The target is DhaS, the dihydroxyacetone kinase transcriptional activator from Solobacterium. Its site is a broad, mostly helical surface, where aliphatic and aromatic side chains lie alongside several acidic ones.

Target sequence: MSNLTKKALGASLKKILLQKPLEKITITDLTNDCGVNRQTFYYHFHDIYDLIDWIYLAEGEEAIGTQRSYDSWQDGLLSAFKIIEKEKHFILNTIHSRSQSHIMCMLEDAAEYLLLNVIRELAKNYKVSNETIHFMASFYRFSFAGVIFDWIEKGMHENPQKIVDQVAILMQGTFASALERFEKAKK

Starting binder, a 64-residue minibinder: MIALILELMRAFVQAILDAAFGEDDDDTEEERRRKRERRERVRERVSDESLFDFLRDYFRRHRR

A model of the two together, with the target as the first chain:
């Protein structure tokens, strides 16, 4: 009940974006489409960009509510394909409402968070400092963030499975080899 | 966009964990158990909920 009006406004935005660019969409367009007034829109959102952010967050929250246990990373990518099919138009036509530096920073920090956890676990087999582990995560975060950002900027045309496959090939043994070299360098 | 980032980040982590701690046919039962435990420790730390919280905080801090 509390989210029904927000969902209606979100559905209206997705529908109208099929017809005209974000820059030409007005609050009145949205409210007329879903049968509410402008006061109702402003009760929930400061502007159309606030609505876009809410859609992203609501869809993300919905995604984590779904039980996902995959036998392989290939099965996980089928879920990503479904999201791409459903949301590609919306994402590509709303992504520029945020600055590129904010998006890249978000991807960098998320990548560093993930890499720290992987590298720290792998590092248990090596005598390396916590500083070395953080340097590795810091160094590699740019590559992981950049691959995702570049794919989005190019219009999400390339198959994400190909991208993940190439990253997996590139990273085969990479962290272990680097940790071994750092360990030897301290001797 | 957040949902897509979650799925892609999950796929990257899974691929890296498989590359680093993947089970081989030649592994002993003990080696397989150890590899599974290491993968699970990482998965617990980078749960979907923790990554979503991380991304949500970024969206709220860096509106527009």
């Amino acid at each position: 009940m509390s989210n029904l009006t927000k969902k209606a406004l979100g559905a209206s935005l997705k529908k109208i974006l099929l017809q005209k660019p974000l820059e030409k969409i007005t609050i009145t367009d949205l409210t007329n489409d879903c049968g509410v007034n402008r006061q109702t829109f402003y009760y929930h959102f400061h502007d159309i960009y606030d609505l876009i952010d809410w859609i992203y967050l609501a869809e993300g929250e919905e995604a984590i509510g779904t039980q996902r246990s995959y036998d392989s990373w290939q099965d996980g990518l089928l879920s990503a394909f479904k999201i791409i099919e459903k949301e590609k138009h919306f994402i590509l036509n709303t992504i520029h409402s945020r600055s590129q530096s904010h998006i890249m920073c978000m991807l960098e920090d998320a990548a560093e968070y993930l890499l720290l956890n992987v590298i720290r676990e792998l590092a248990k087999n090596y005598k390396v400092s916590n500083e070395t582990i953080h340097f590795m995560a810091s160094f590699y975060r740019f590559s992981f963030a950049g691959v995702i950002f570049d794919w989005i900027e190019k219009g999400m045309h390339e198959n994400p499975q190909k991208i993940v496959d190439q990253v997996a090939i590139l990273m085969q043994g990479t962290f272990a080899s680097a940790l071994e070299r750092f360990e030897k360098a301290k001797k | 966009m957040i949902a897509l980032i979650l799925e892609l980040m999950r796929a990257f982590v899974q691929a890296i964990l498989d590359a680093a701690f993947g089970e081989d046919d030649d592994d002993t039962e003990e080696e397989r158990r150890r590899k599974r435990e290491r993968r699970e420790r990482v998965r617990e730390r980078v749960s979907d909920e923790s990554l979503f919280d991380f991304l949500r905080d970024y969206f709220r801090r860096h509106r527009r």

All structures and binding outcomes described here were computed, and none was measured in an experiment.

In the starting model, the binder's first helix lay along hydrophobic target residues including I84, L114, I148 and W151. The second helix met target N117, V118 and E121, and the third covered target L57, M106 and D109. Each candidate was made from the best design so far and compared with it, and replacements were kept only when the prediction improved.

The thing to know about R38→Q, in the binder's second helix, is that it left the predicted interaction about the same. Glutamine gave up the salt bridge to target E121 but still rested against that residue and hydrogen-bonded to its backbone, which suggests the charge was dispensable. R38 stayed.

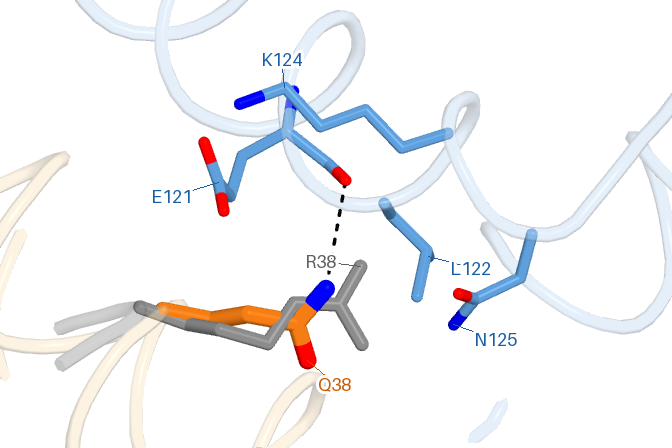
R38→Q beside target E121, K124 and N125, with the old side chain in gray, the new one in orange and target residues in blue. Here and below, any dashes link polar atoms that lie close in one sampled model; a bond that most other predictions lack is treated as absent in the text.

For I2→W with R10→M, both in the first helix, the computed consequence was a loss in binding. Tryptophan left target L57, reached E59, I103 and M106, and hydrogen-bonded to the Y56 backbone. Methionine lost the arginine's hydrogen bond to the backbone of target R68 and found no lasting partner. Either replacement could have been responsible, and both were dropped.

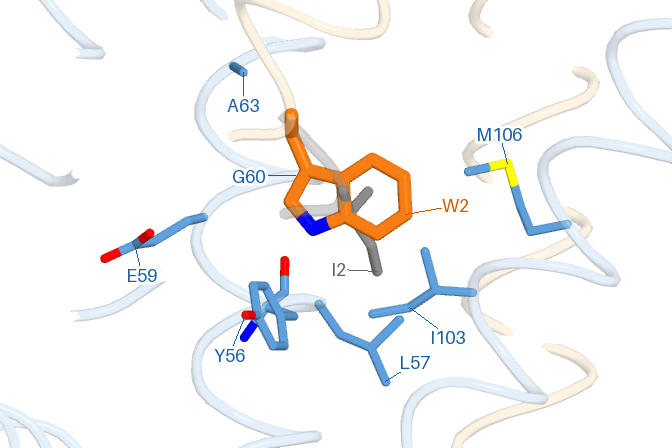
I2→W among target Y56, L57, E59, G60, I103 and M106.

If I2→V and V42→Y were made together, the model indicated, binding would be severely compromised. Binder I2 had lain against target Y56, L57 and G60, and binder V42 against target N117, V118 and E121. This candidate could not be placed reliably on the target, so there were no new contacts to interpret, and it was discarded.

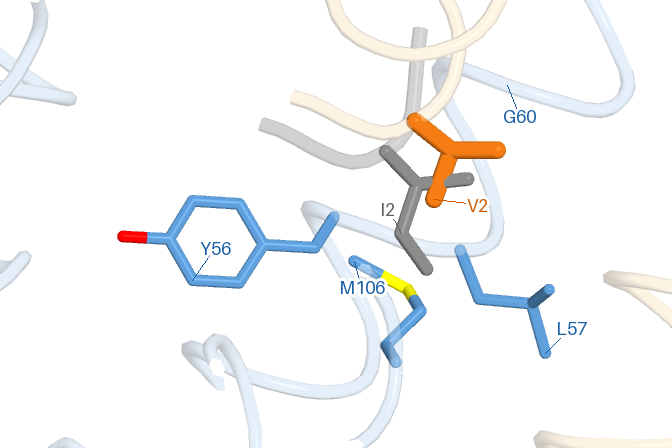
I2→V with target Y56, L57, G60 and M106.

Introducing Y58→W into the third helix was predicted to make binding tighter. Tryptophan preserved the tyrosine's contacts with target C105, M106 and D109, including the hydrogen bond to D109, and also reached H102. The larger ring probably covered more surface while still offering a donor to the acid. This became the best design so far.

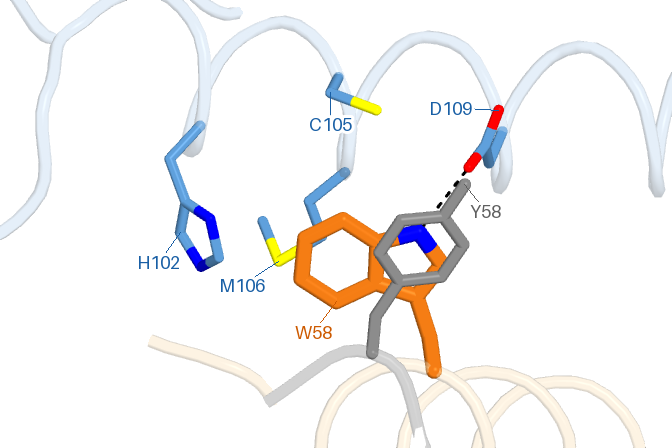
Y58→W against target H102, C105, M106 and D109.

With L17→M in the first helix, predicted affinity fell below that of the best design so far. Leucine had only grazed target V118, whereas methionine settled against it, and other contacts appeared along the helix. Those gains did not explain the decline. L17 was retained.

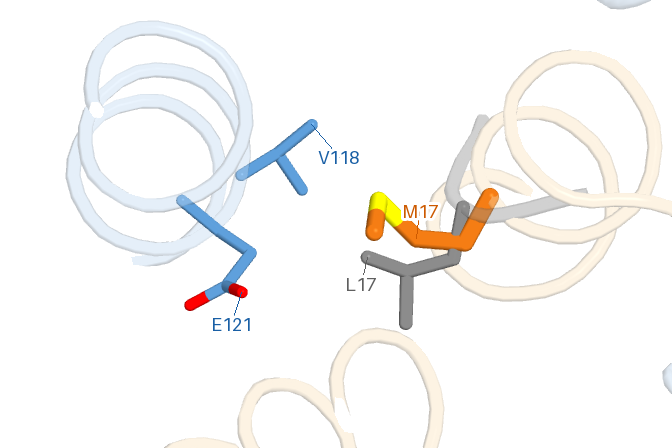
L17→M near target V118 and E121.

The combination of L6→T and R56→I was roughly neutral for modelled binding. In the first helix, threonine lost the leucine's contact with target I64. In the third, isoleucine held the arginine's contact with target L57 and added G60. A loss and a gain may have cancelled, or neither mattered much, and neither was kept.

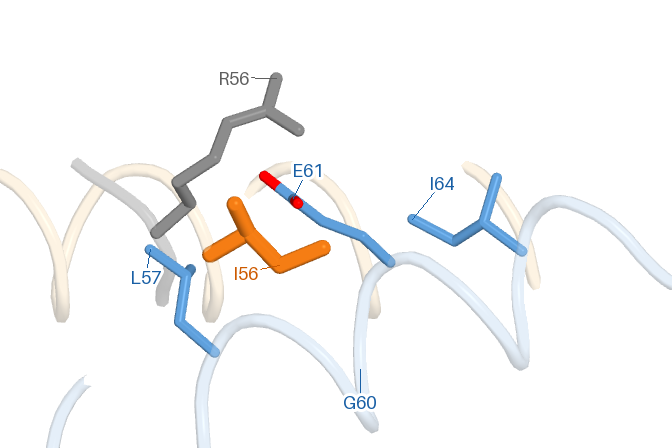
R56→I beside target L57, G60, E61 and I64.

The main point about F52→Y, in the third helix, is that the predicted interaction hardly moved. The ring still lay on target L57, G60, E61 and I64, and a hydrogen bond formed to the L57 backbone. That bond may only have repaid the cost of taking a hydroxyl out of water. F52 remained.

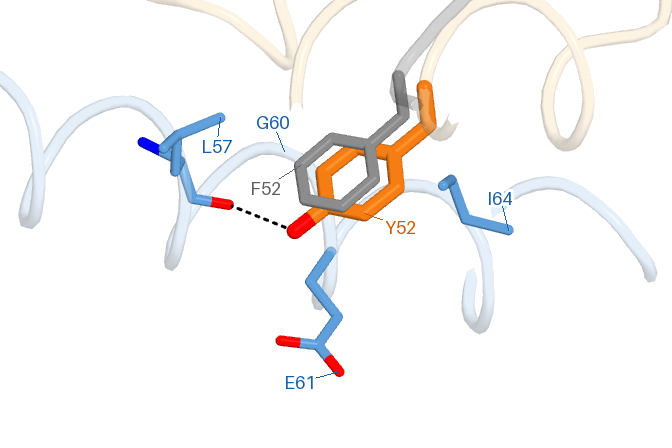
F52→Y against target L57, G60, E61 and I64.

Pairing A11→W in the first helix with L51→W in the third brought a predicted loss in complex formation. Binder W11 extended beyond target V164 to L77, W151 and P160, while binder W51 added target A110 to Y113 and L114. However, the binder shifted, and its F52 came away from target L57 and G60. The added bulk seems to have displaced existing packing, and the pair was rejected.

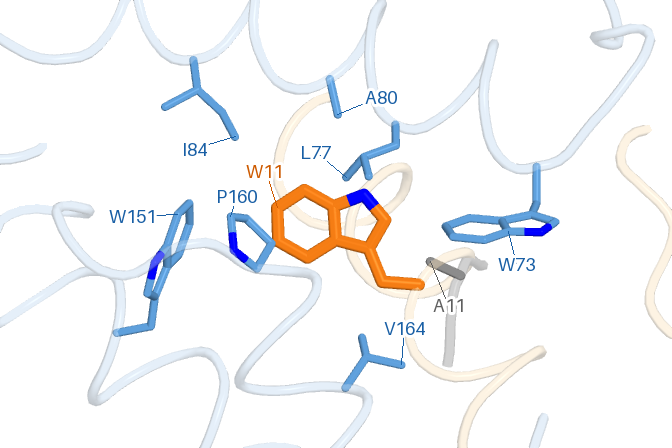
A11→W among target L77, W151, P160 and V164.

Were L4→F and R38→K made, binding would be expected to suffer. Phenylalanine spread from target I84 and W151 to L77, A80, F81 and P160, but nearby binder L8 exchanged target W151 for I148. Lysine kept a hydrogen bond to target N125 while losing both the salt bridge and the backbone hydrogen bond to E121. The two effects could not be separated, and neither replacement went forward.

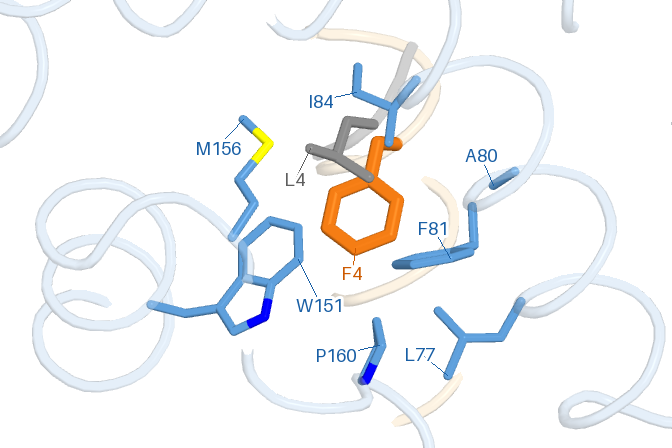
L4→F among target L77, F81, I84, W151 and P160.

Adding Q14→R together with the reversion W58→Y made modelled binding weaker. Arginine touched target W73 as glutamine had. Tyrosine hydrogen-bonded to the backbone of target H102 and M106 but lost D109. The result agreed with the earlier preference for tryptophan, although the arginine may have contributed. Q14 and W58 stayed in the binder.

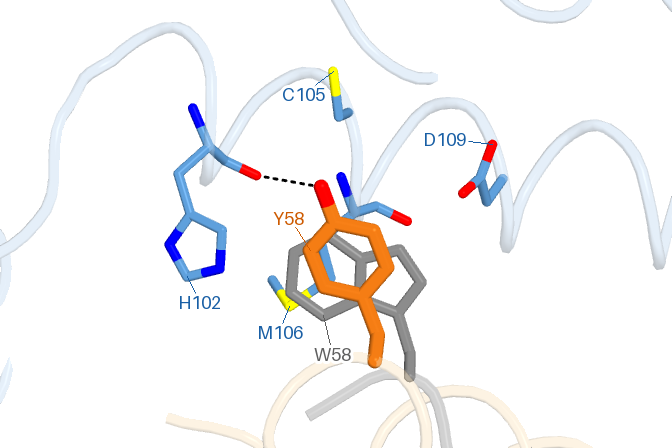
W58→Y beside target H102, C105, M106 and D109.

In the candidate carrying M1→L and I16→L, computed affinity rose above that of the best design so far. At the binder's N-terminus, leucine kept the contacts with target Y56, I91 and I95. Late in the first helix, binder L16 held target F144 and F175 and traded V118 for M171. Leucine's shape or its greater liking for helices than isoleucine's may have helped, but neither replacement was tested alone. Both were carried forward.

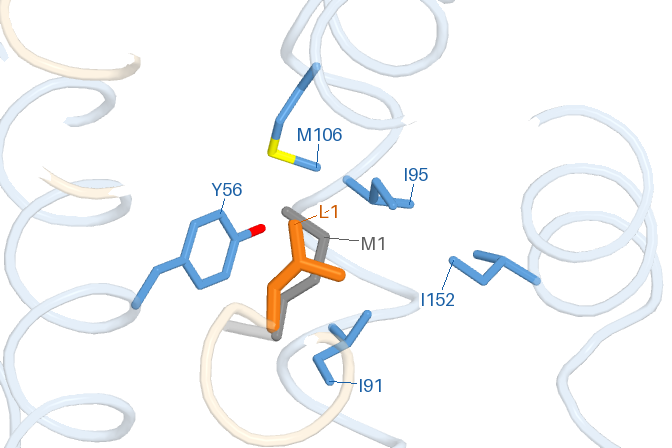
M1→L near target Y56, I91 and I95.

The V42→P replacement hurt predicted binding badly. Valine had sat against target N117, V118 and E121, and with proline no dependable arrangement of the complex emerged. Proline lacks the backbone amide hydrogen that a helix relies on, so it plausibly distorted the second helix. V42 was kept.

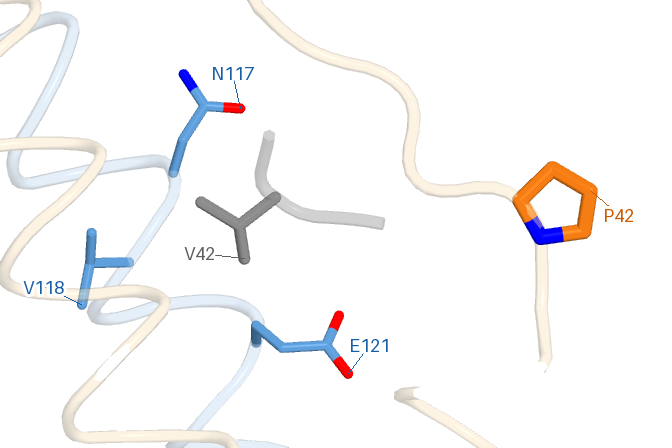
V42→P laid onto the earlier design's pose, with target N117, V118 and E121.

What matters about I5→W, in the first helix, is that it weakened the predicted interaction. Tryptophan retained target M106 and L107 and reached I148 and I152. Meanwhile binder L1, L4 and A11 lost their contacts with target I91, W151 and V164, respectively. The ring probably made room for itself at its neighbours' expense, and it was not adopted.

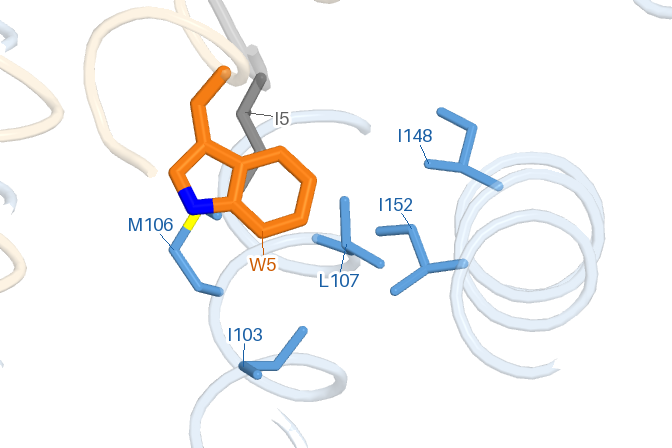
I5→W among target M106, L107, I148 and I152.

For I2→V alone, the computed consequence was a gain in binding. Valine touched the same target residues as isoleucine, Y56, L57 and G60. Elsewhere, binder L1 gained target M106 and binder A15 gained target A168, while other contacts came and went. The smaller side chain may have let the helix settle better, though the contacts gave no clear cause. This became the best design so far, and it cast suspicion on V42→Y in the earlier pairing.

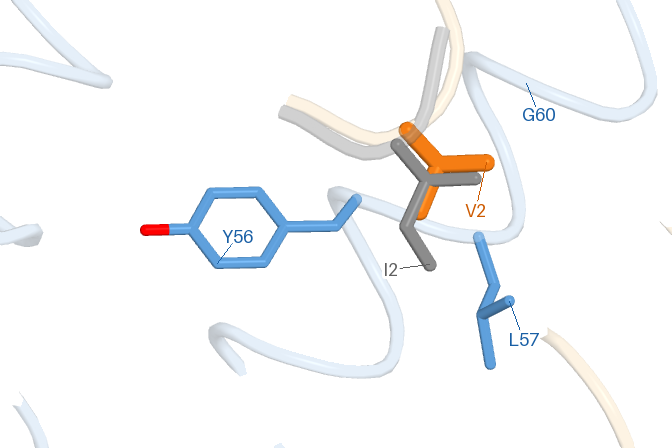
I2→V against target Y56, L57 and G60.

If R38→Q and R64→H were made, the prediction ran, binding would be largely untouched. Glutamine again gave up the salt bridge, while keeping hydrogen bonds to target N125 and the E121 backbone. At the binder's C-terminus, arginine had only brushed target H46, and histidine leaned on Y49 without evident benefit. Neither was kept.

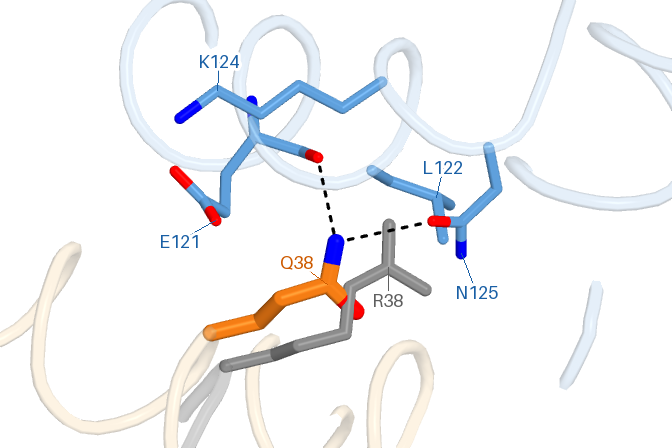
R38→Q with target E121, L122, K124 and N125.

Adding V13→W and R64→S was predicted to make binding far weaker. Tryptophan kept target L114 but exchanged W73 for V118, and serine had no stable partner. The start of the first helix also rearranged, with binder V2 losing target Y56 and L57. Since binder R64 had hardly been engaged, bulk at position 13 was the likelier cause, though it was not isolated. Both were dropped.

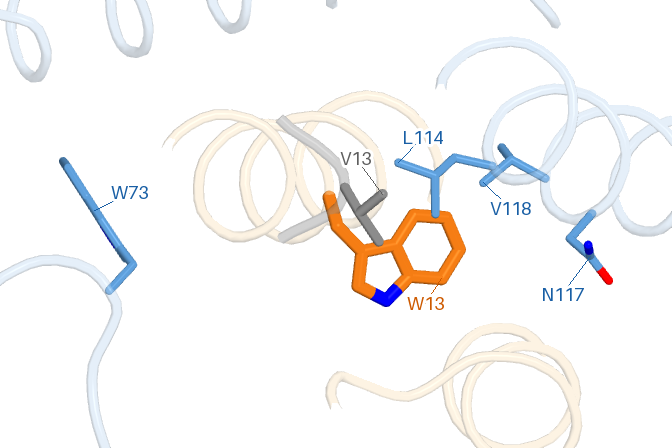
V13→W among target W73, L114, N117 and V118.

With V42→M and R63→K, modelled affinity fell far below that of the best design so far. Methionine stayed on target N117 and E121 but lost V118, and binder R38 and R45 lost hydrogen bonds to target N125 and Y113, respectively. In the binder's tail, lysine did not maintain the salt bridge to target D50. A poorly seated second helix, the missing charge pair or both could account for this, and the candidate was set aside.

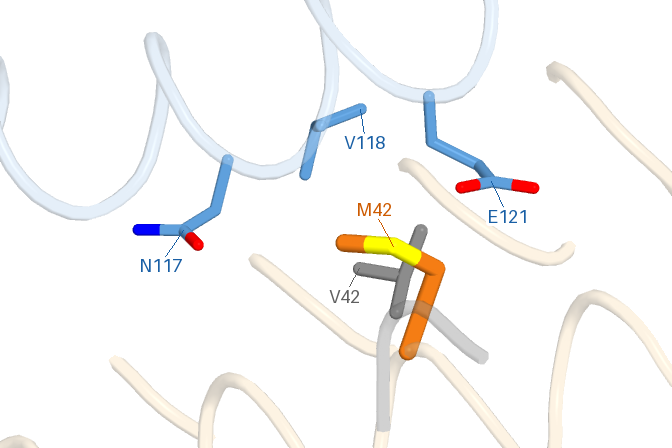
V42→M beside target N117, V118 and E121.

The F52→Y replacement, repeated on the updated binder, was about neutral for predicted binding. As before, tyrosine kept the ring's contacts and hydrogen-bonded to the backbone of target L57, apparently to no net advantage. Phenylalanine stayed.

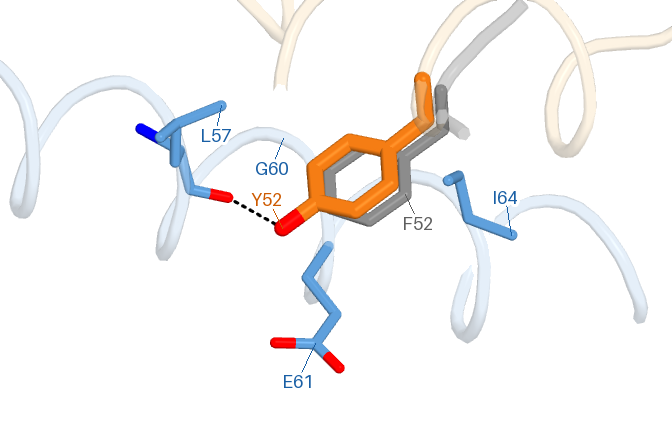
F52→Y with target L57, G60, E61 and I64.

The best design overall carried M1→L, I2→V, I16→L and Y58→W. It was predicted to bind far better than the starting design, and its interface was modelled with confidence.

Final sequence: LVALILELMRAFVQALLDAAFGEDDDDTEEERRRKRERRERVRERVSDESLFDFLRDWFRRHRR

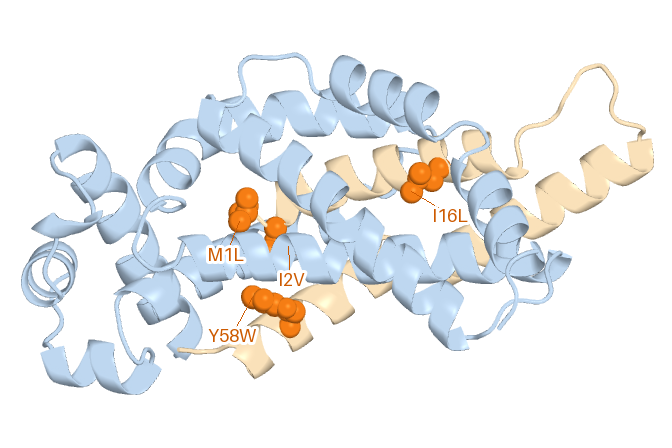
The whole final complex, with the target in pale blue, the binder in pale orange and the side chains that differ from the start as orange spheres.

For this target, the predictions favor a first helix with closely fitted hydrophobic side chains. Valine suited binder position 2, against target Y56, L57 and G60, and leucines at binder positions 1 and 16 were favored as a pair. Binder L4, I5, L8, M9, A11, F12 and V13 formed the rest of that face, although L8, M9 and F12 were never varied. Every candidate that put a new aromatic ring on this helix, at position 2, 4, 5, 11 or 13, fared worse, even where the ring gained contacts. Only I5→W was tested alone.

On the third helix, the predictions favor tryptophan at binder position 58, spanning target H102 to D109 and hydrogen-bonding to the acid, and they accept either phenylalanine or tyrosine at binder position 52. On the second helix, arginine or glutamine served at position 38, each bonding to the backbone of target E121. Binder V42 is best left in place against target N117, V118 and E121, since proline alone, and tyrosine or methionine in pairs, all came with large predicted losses. The salt bridge from binder R63 to target D50 may also be worth preserving. Above all, the predictions favor keeping the helices seated and avoiding bulk that wins local contacts by dislodging others.